Designing an antibody against a Cellvibrio japonicus nucleoside phosphorylase

The target is the pyrimidine/purine nucleoside phosphorylase of Cellvibrio japonicus. Its site consists mostly of strands, with adjoining loops, and mixes hydrophobic, polar and charged side chains.

Target sequence: MFKVNEYFDGAVKSIAFQTETLPATVGVMAKGSYEFGTSQKEYMTVVSGSLTVVLPGSDKAETFTQGQTFIVEANQRFNVTADVESSYLCCYE

The binder is an antibody Fv, which starts as: VH: QVQLQQSGPRLVRPSQTLSLTCAISGDSISGSLHWWSWIRQSPSRGLEWLGRTLVIIFVMNDYAVSVKSRITVNPDTSRNQFTLQLNSVTPEDTALYYCARFAFKGLKLDIWGQGTLVTVSS VL: QSALTQPASVSGSPGQSITISCTGTSSDIGRYNYVSWYQQHPDKAPKVLLYEVSKRPSGVSSRFSGSKSGNTASLTISGLQAEDQADYHCSSFGSGSQLVFGGGTKLTVL

Predicted starting complex, target first:
Amino acid sequence: MFKVNEYFDGAVKSIAFQTETLPATVGVMAKGSYEFGTSQKEYMTVVSGSLTVVLPGSDKAETFTQGQTFIVEANQRFNVTADVESSYLCCYE
Amino acid sequence: QVQLQQSGPRLVRPSQTLSLTCAISGDSISGSLHWWSWIRQSPSRGLEWLGRTLVIIFVMNDYAVSVKSRITVNPDTSRNQFTLQLNSVTPEDTALYYCARFAFKGLKLDIWGQGTLVTVSS
Amino acid sequence: QSALTQPASVSGSPGQSITISCTGTSSDIGRYNYVSWYQQHPDKAPKVLLYEVSKRPSGVSSRFSGSKSGNTASLTISGLQAEDQADYHCSSFGSGSQLVFGGGTKLTVL
């Protein structure tokens, strides 16, 4: 039975599942800005919409759209702006 | 053992579409955590990544900025293969084309096809 | 023009060590630690030698080692052997989800 994870008062929701190699989540973000922390390395791929991200160790924002991937190492914090309602695949390692 | 087998025309006229196919054996294009990628090699430019497809529930394609306006990579899950289509080719697109598996773990191109030399010429 | 800069050629004698440099920018080599090296013998497809700067896949000799400082990655081959004569390519995953390569280095073993 899949459980829905909720963050930021329901503005971000995801469902966890197992791929053939890594655990993953598929999620949605309402338009808005969020600060996330990682406990594992995360491979974030945009499925739809637009995420503008300030990655750890960077002072510059980068914008990612469908099919594009960014990576955050374990035990980091980073900022994400969903420029529009967006969806993503996140794989954990 | 995972293998990638390429096929497609070796001569393409300028302004036409270059089309190549990469067939996968020993692994699955869908559900696995690998991007399936196209790379080309020329004496003047060396190795150049063109694009990749990821098929996990959704098809998620990503392309090199230099070719983004002209390229499509299409997975075919029923045949366990993926294609490259490069539109509006010029002689500068003459190159040795490879397909390759780009693994999530380590972000390495760990399995390569045999290569297909494509000449763009009148 | 390649996105990453490598020397066009390097030579060495059997038993020596050689180093091949790969210089990029803060948008590629400086962005992440996802630098890979590929060995390519004549008329063959490239083969991964190193990934994540310094990690070796199973079956790759410990004579191959890698490092990175700032925007420059290095491949070092110790105990040079005749079969090491090949082209060597660096790559980096970086900003904008782009994968970029160096121009390649031809290693000659004399």

Every structure and binding outcome here is computed rather than measured. Binder residues are labelled heavy or light, and all others belong to the target. Numbering runs sequentially along each chain and follows no antibody scheme.

1. The first mutant is heavy L33Q, in CDR-H1, where leucine rests against the target's Leu22 and Cys91. Due to this mutation, the predicted interaction is undermined. Glutamine keeps Leu22 and hydrogen-bonds to Thr21 through its backbone, but leaves Cys91. A polar amide probably suits this greasy patch less well, and leucine stays.

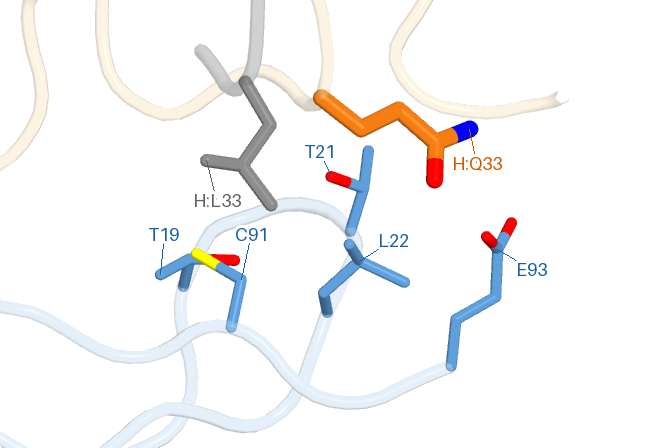
Heavy L33Q near Thr21, Leu22 and Cys91, with the old side chain gray, the new one orange and target residues blue. Throughout, dashed lines are the polar contacts of just the one model drawn; the discussion ignores those that don't recur across predictions.

2. Light E52W replaces a CDR-L2 glutamate that only grazes Lys41. Provided the tryptophan is present, the binder's hold is predicted to loosen greatly. No reliable bound structure emerges, so contacts cannot explain the loss, though added bulk and the removal of a charge near lysine are plausible causes. The mutation is dropped.

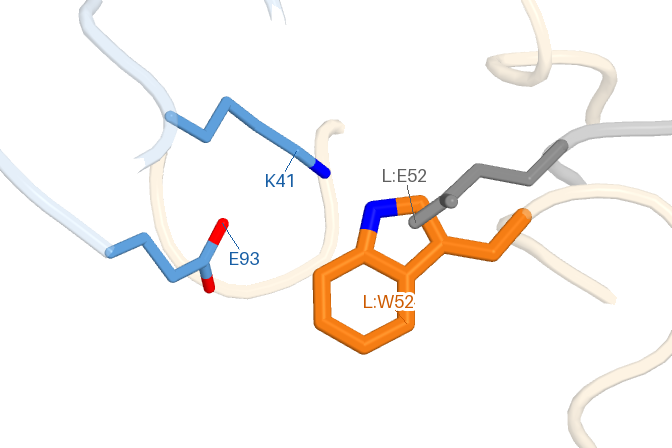
Light E52W with Lys41 and Glu93.

3. Heavy G31R + light Y32L changes a CDR-H1 glycine that skims Thr19 and Glu20, and a CDR-L1 tyrosine that lies against Ile71 and hydrogen-bonds to its backbone. Against the best design so far, still the start, this mutant roughly ties on predicted affinity and is set aside. Arginine forms a salt bridge with Glu20, while leucine finds no lasting partner, so gain and loss may cancel.

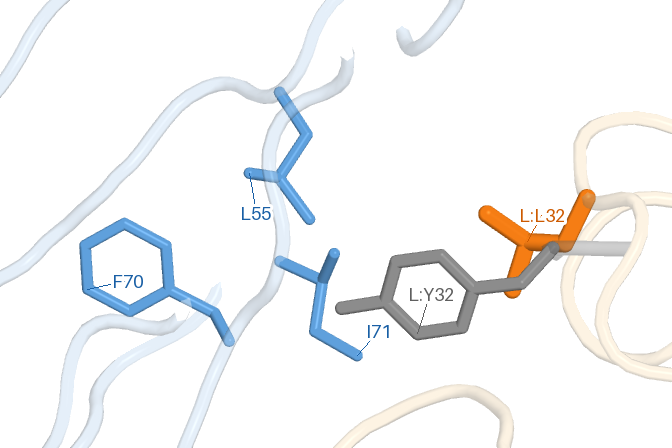
Light Y32L with Leu55, Phe70 and Ile71.

4. Heavy M60L + light S95R alters a CDR-H2 methionine touching Thr45 and Leu89, and a CDR-L3 serine just reaching Glu62. Due to this pair, the modelled interaction is slightly reinforced, and both mutations carry forward. Leucine settles on Val47, and arginine makes a salt bridge with Glu62. Either hydrophobic fit or charge pairing could be responsible.

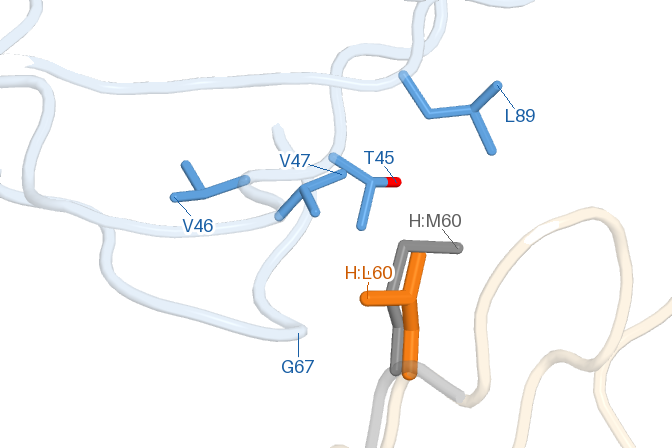
Heavy M60L with Thr45, Val47 and Leu89.

5. Light E52D shortens the glutamate at the edge of Lys41 by one carbon. With aspartate present, the hold is expected to loosen, so glutamate remains. Aspartate still only brushes Lys41, while light Tyr32 loses Ile71 and light Tyr34 loses its hydrogen bond to Lys41. Negative charge alone seems insufficient here, and reach may matter too.

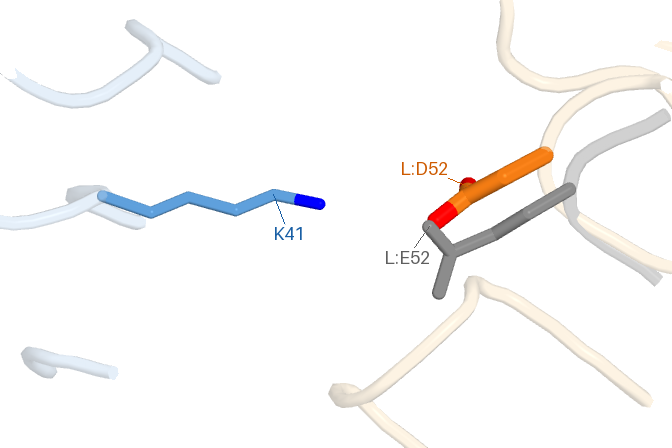
Light E52D with Lys41.

6. Heavy I57V + light Y34L changes a CDR-H2 isoleucine lying on Phe17, and a CDR-L1 tyrosine that touches Ile71 and hydrogen-bonds to Lys41 and Glu73. Against the best design so far, the mutant is about level on computed affinity and is not kept. Valine has no persistent contact, and leucine retains only Ile71. The lost contacts may be worth little, or repacking by heavy Leu33 and heavy Trp35 may compensate.

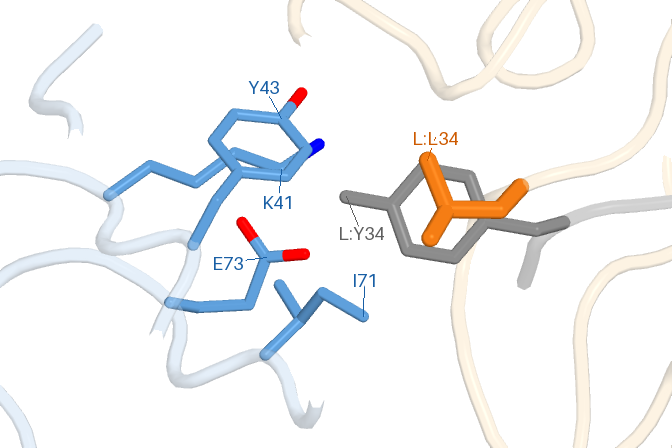
Light Y34L with Lys41, Ile71 and Glu73.

7. Heavy I56F replaces a CDR-H2 isoleucine that now touches Thr19. Due to this mutation, the predicted interaction is slightly strengthened, and phenylalanine is adopted. Its ring meets Phe17, Val26 and Leu89, although neighbouring heavy Ile57 loses Phe17. The larger aromatic side chain probably covers this hydrophobic strand surface more fully.

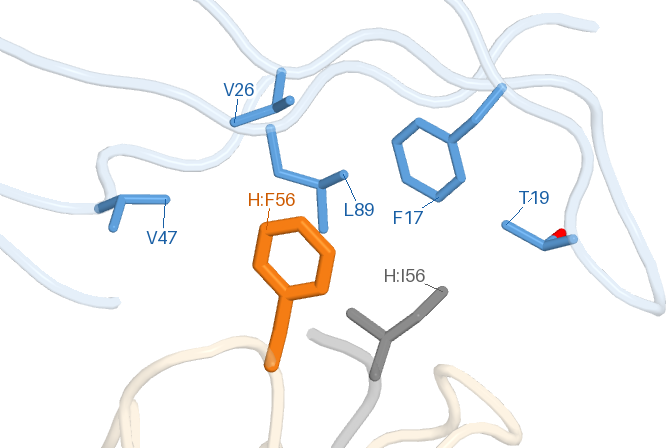
Heavy I56F with Phe17, Thr19, Val26 and Leu89.

8. Heavy K105D + heavy L107W changes CDR-H3, where lysine lies against Glu93 and leucine against Tyr43 and Ile71. Provided both are present, the modelled hold loosens sharply, and the pair is discarded. Aspartate scarcely reaches Tyr43 and Glu93, while tryptophan keeps leucine's partners and adds Thr69. Repulsion from Glu93 or crowding by the large ring could be responsible, but this mutant cannot separate them.

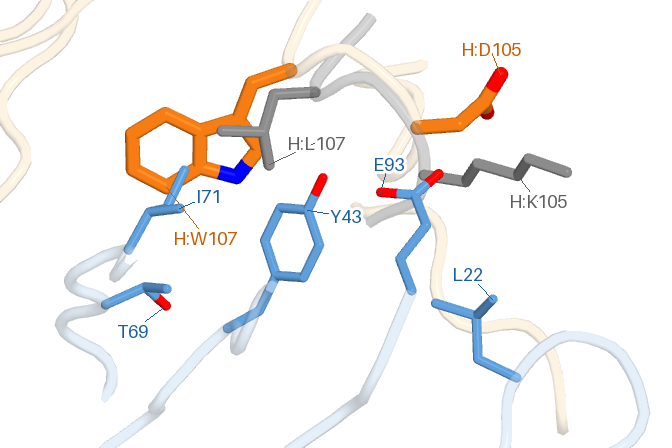
Heavy K105D + heavy L107W with Tyr43, Thr69, Ile71 and Glu93.

9. Light Y32W enlarges a tyrosine currently touching Leu55 and Ile71. Against the best design so far, this mutant loses on predicted affinity, so tyrosine stays. Tryptophan keeps only Leu55, and light Tyr34 loses its Tyr43 contact and its hydrogen bond to Lys41. The wider ring may unsettle the packing around Ile71.

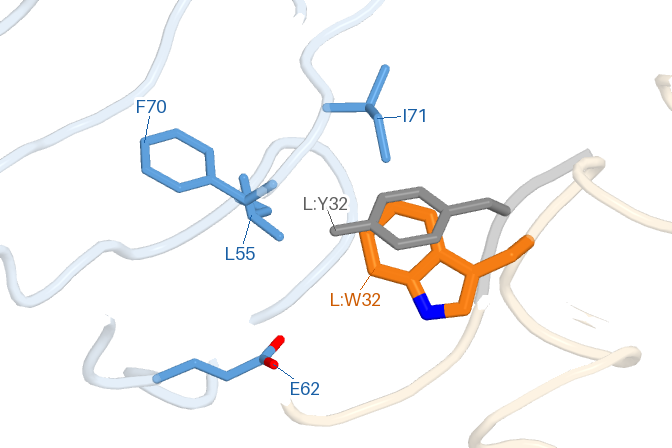
Light Y32W with Leu55, Glu62 and Ile71.

10. Heavy L109F changes a CDR-H3 leucine with no sustained target contact. Due to this mutation, the computed interaction is reinforced, and phenylalanine joins the design. It makes no lasting contact either, but heavy Arg52 gains a hydrogen bond to Thr69, and heavy Phe58 gains Val26 and Leu89. The effect is presumably indirect, perhaps through packing within the antibody that positions its loops.

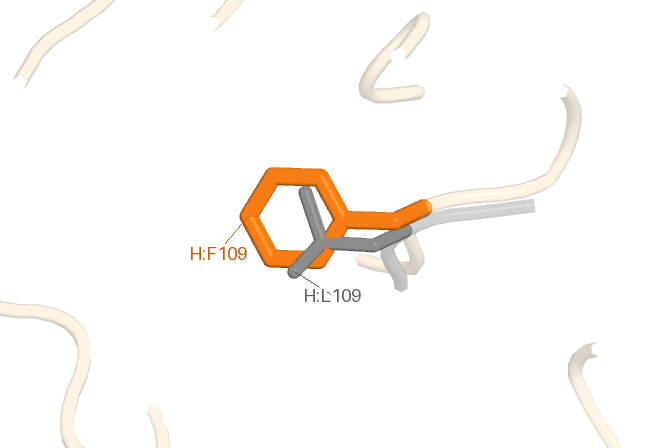
Heavy L109F, with no target residue close enough to draw.

11. Heavy K105M + light G96Q replaces the lysine lying along Leu22 and Glu93, and a CDR-L3 glycine grazing Glu62 and Gln68. With both present, the hold is expected to stay about the same, and neither is retained. Methionine touches Thr21 and Leu22, while glutamine hydrogen-bonds to the Thr63 backbone and, through its own backbone, to Gln68. These gains may offset leaving Glu93, or lysine's charge may be dispensable.

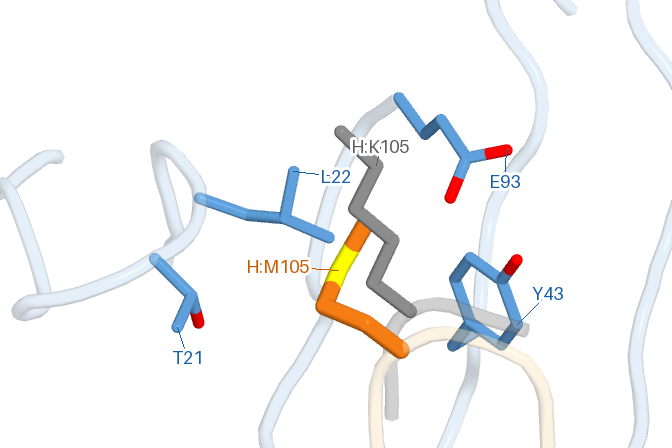
Heavy K105M with Thr21, Leu22 and Glu93.

12. Heavy H34Y + light Y34A changes a CDR-H1 histidine just brushing Thr21, and a tyrosine that touches Ile71 and now hydrogen-bonds to Lys41 and Tyr43. Against the best design so far, the mutant wins narrowly on predicted affinity, and both mutations are kept. The new heavy tyrosine rests on Thr21, while alanine has no stable contact. As in mutant 6, the light tyrosine's hydrogen bonds appear expendable, though neither mutation can be credited alone.

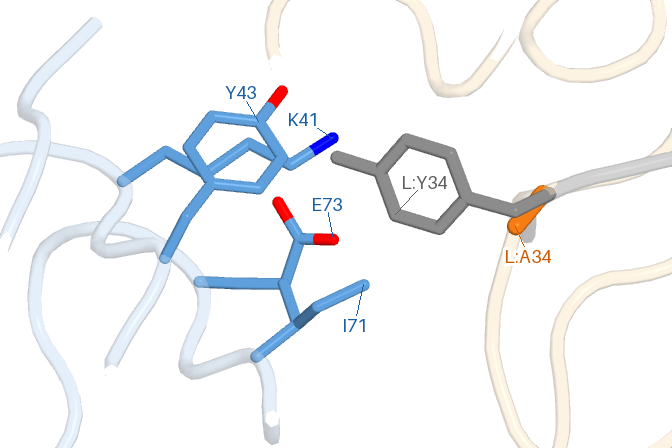
Light Y34A with Lys41, Tyr43 and Ile71.

13. Heavy F56I restores isoleucine where phenylalanine sits against Phe17. Due to this reversal, the predicted interaction is weakened, so phenylalanine stays. Isoleucine merely skims Val47, and heavy Leu33 loses Phe17 and Leu89. Together with mutant 7, this suggests that the ring helps organize packing on the hydrophobic patch.

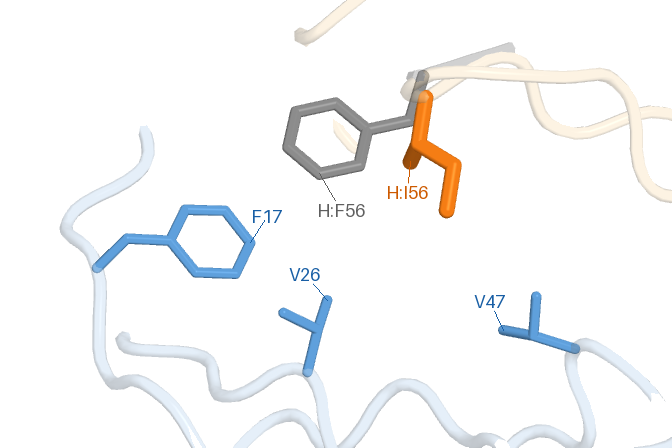
Heavy F56I with Phe17, Val26 and Val47.

14. Heavy D27R + light Y32V replaces a CDR-H1 aspartate near the similarly charged Glu20, and the tyrosine on Leu55 and Ile71. Provided both are present, the predicted hold is essentially unchanged, and the pair is left out. Arginine forms a salt bridge with Glu20, while valine keeps only Ile71. Better charge pairing may balance reduced packing.

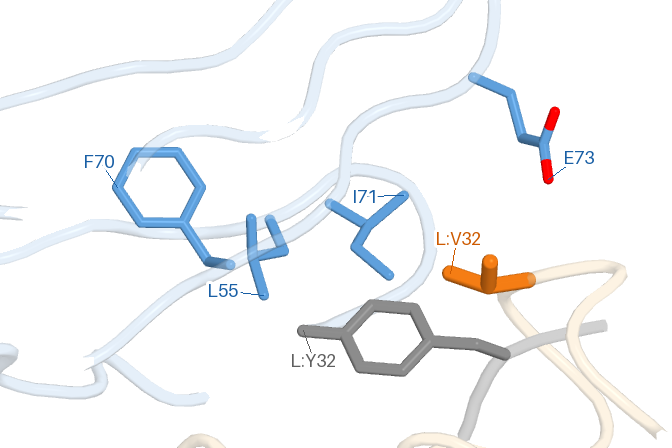
Light Y32V with Leu55, Phe70 and Ile71.

The best design overall carries heavy H34Y + I56F + M60L + L109F and light Y34A + S95R, and is predicted to bind far better than the start.

Final sequence: VH: QVQLQQSGPRLVRPSQTLSLTCAISGDSISGSLYWWSWIRQSPSRGLEWLGRTLVFIFVLNDYAVSVKSRITVNPDTSRNQFTLQLNSVTPEDTALYYCARFAFKGLKFDIWGQGTLVTVSS VL: QSALTQPASVSGSPGQSITISCTGTSSDIGRYNAVSWYQQHPDKAPKVLLYEVSKRPSGVSSRFSGSKSGNTASLTISGLQAEDQADYHCSSFGRGSQLVFGGGTKLTVL

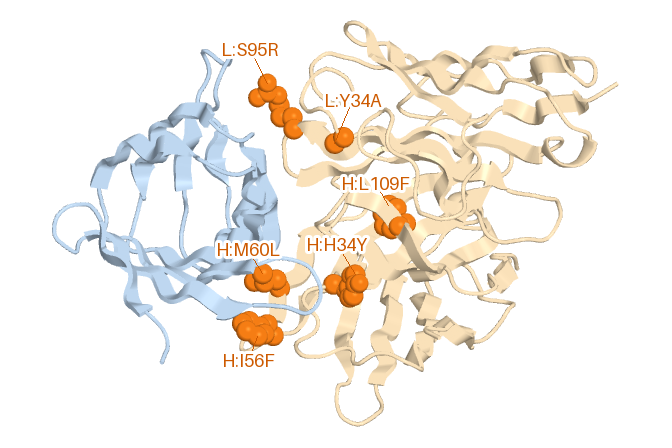
The final complex, with the target pale blue, the binder pale orange and side chains that differ from the start as orange spheres.

The predictions favor broad hydrophobic coverage of the target's strands. Heavy Leu33, Phe56, Phe58 and Leu60 together cover the target's Phe17, Val26, Val47 and Leu89, with the ring preferred over isoleucine at heavy 56. Heavy Phe104 and Leu107, with light Tyr32 and Phe93, cover the region around the target's Tyr43 and Ile71. Phenylalanine at heavy 109 appears to help indirectly.

Around this core, the favored design pairs opposite charges: light Arg31 and Arg95 with the target's Glu62, and light Glu52 with its Lys41. The predictions argue against glutamine at heavy 33, aspartate or tryptophan at light 52, tryptophan at light 32, and aspartate at heavy 105 combined with tryptophan at heavy 107.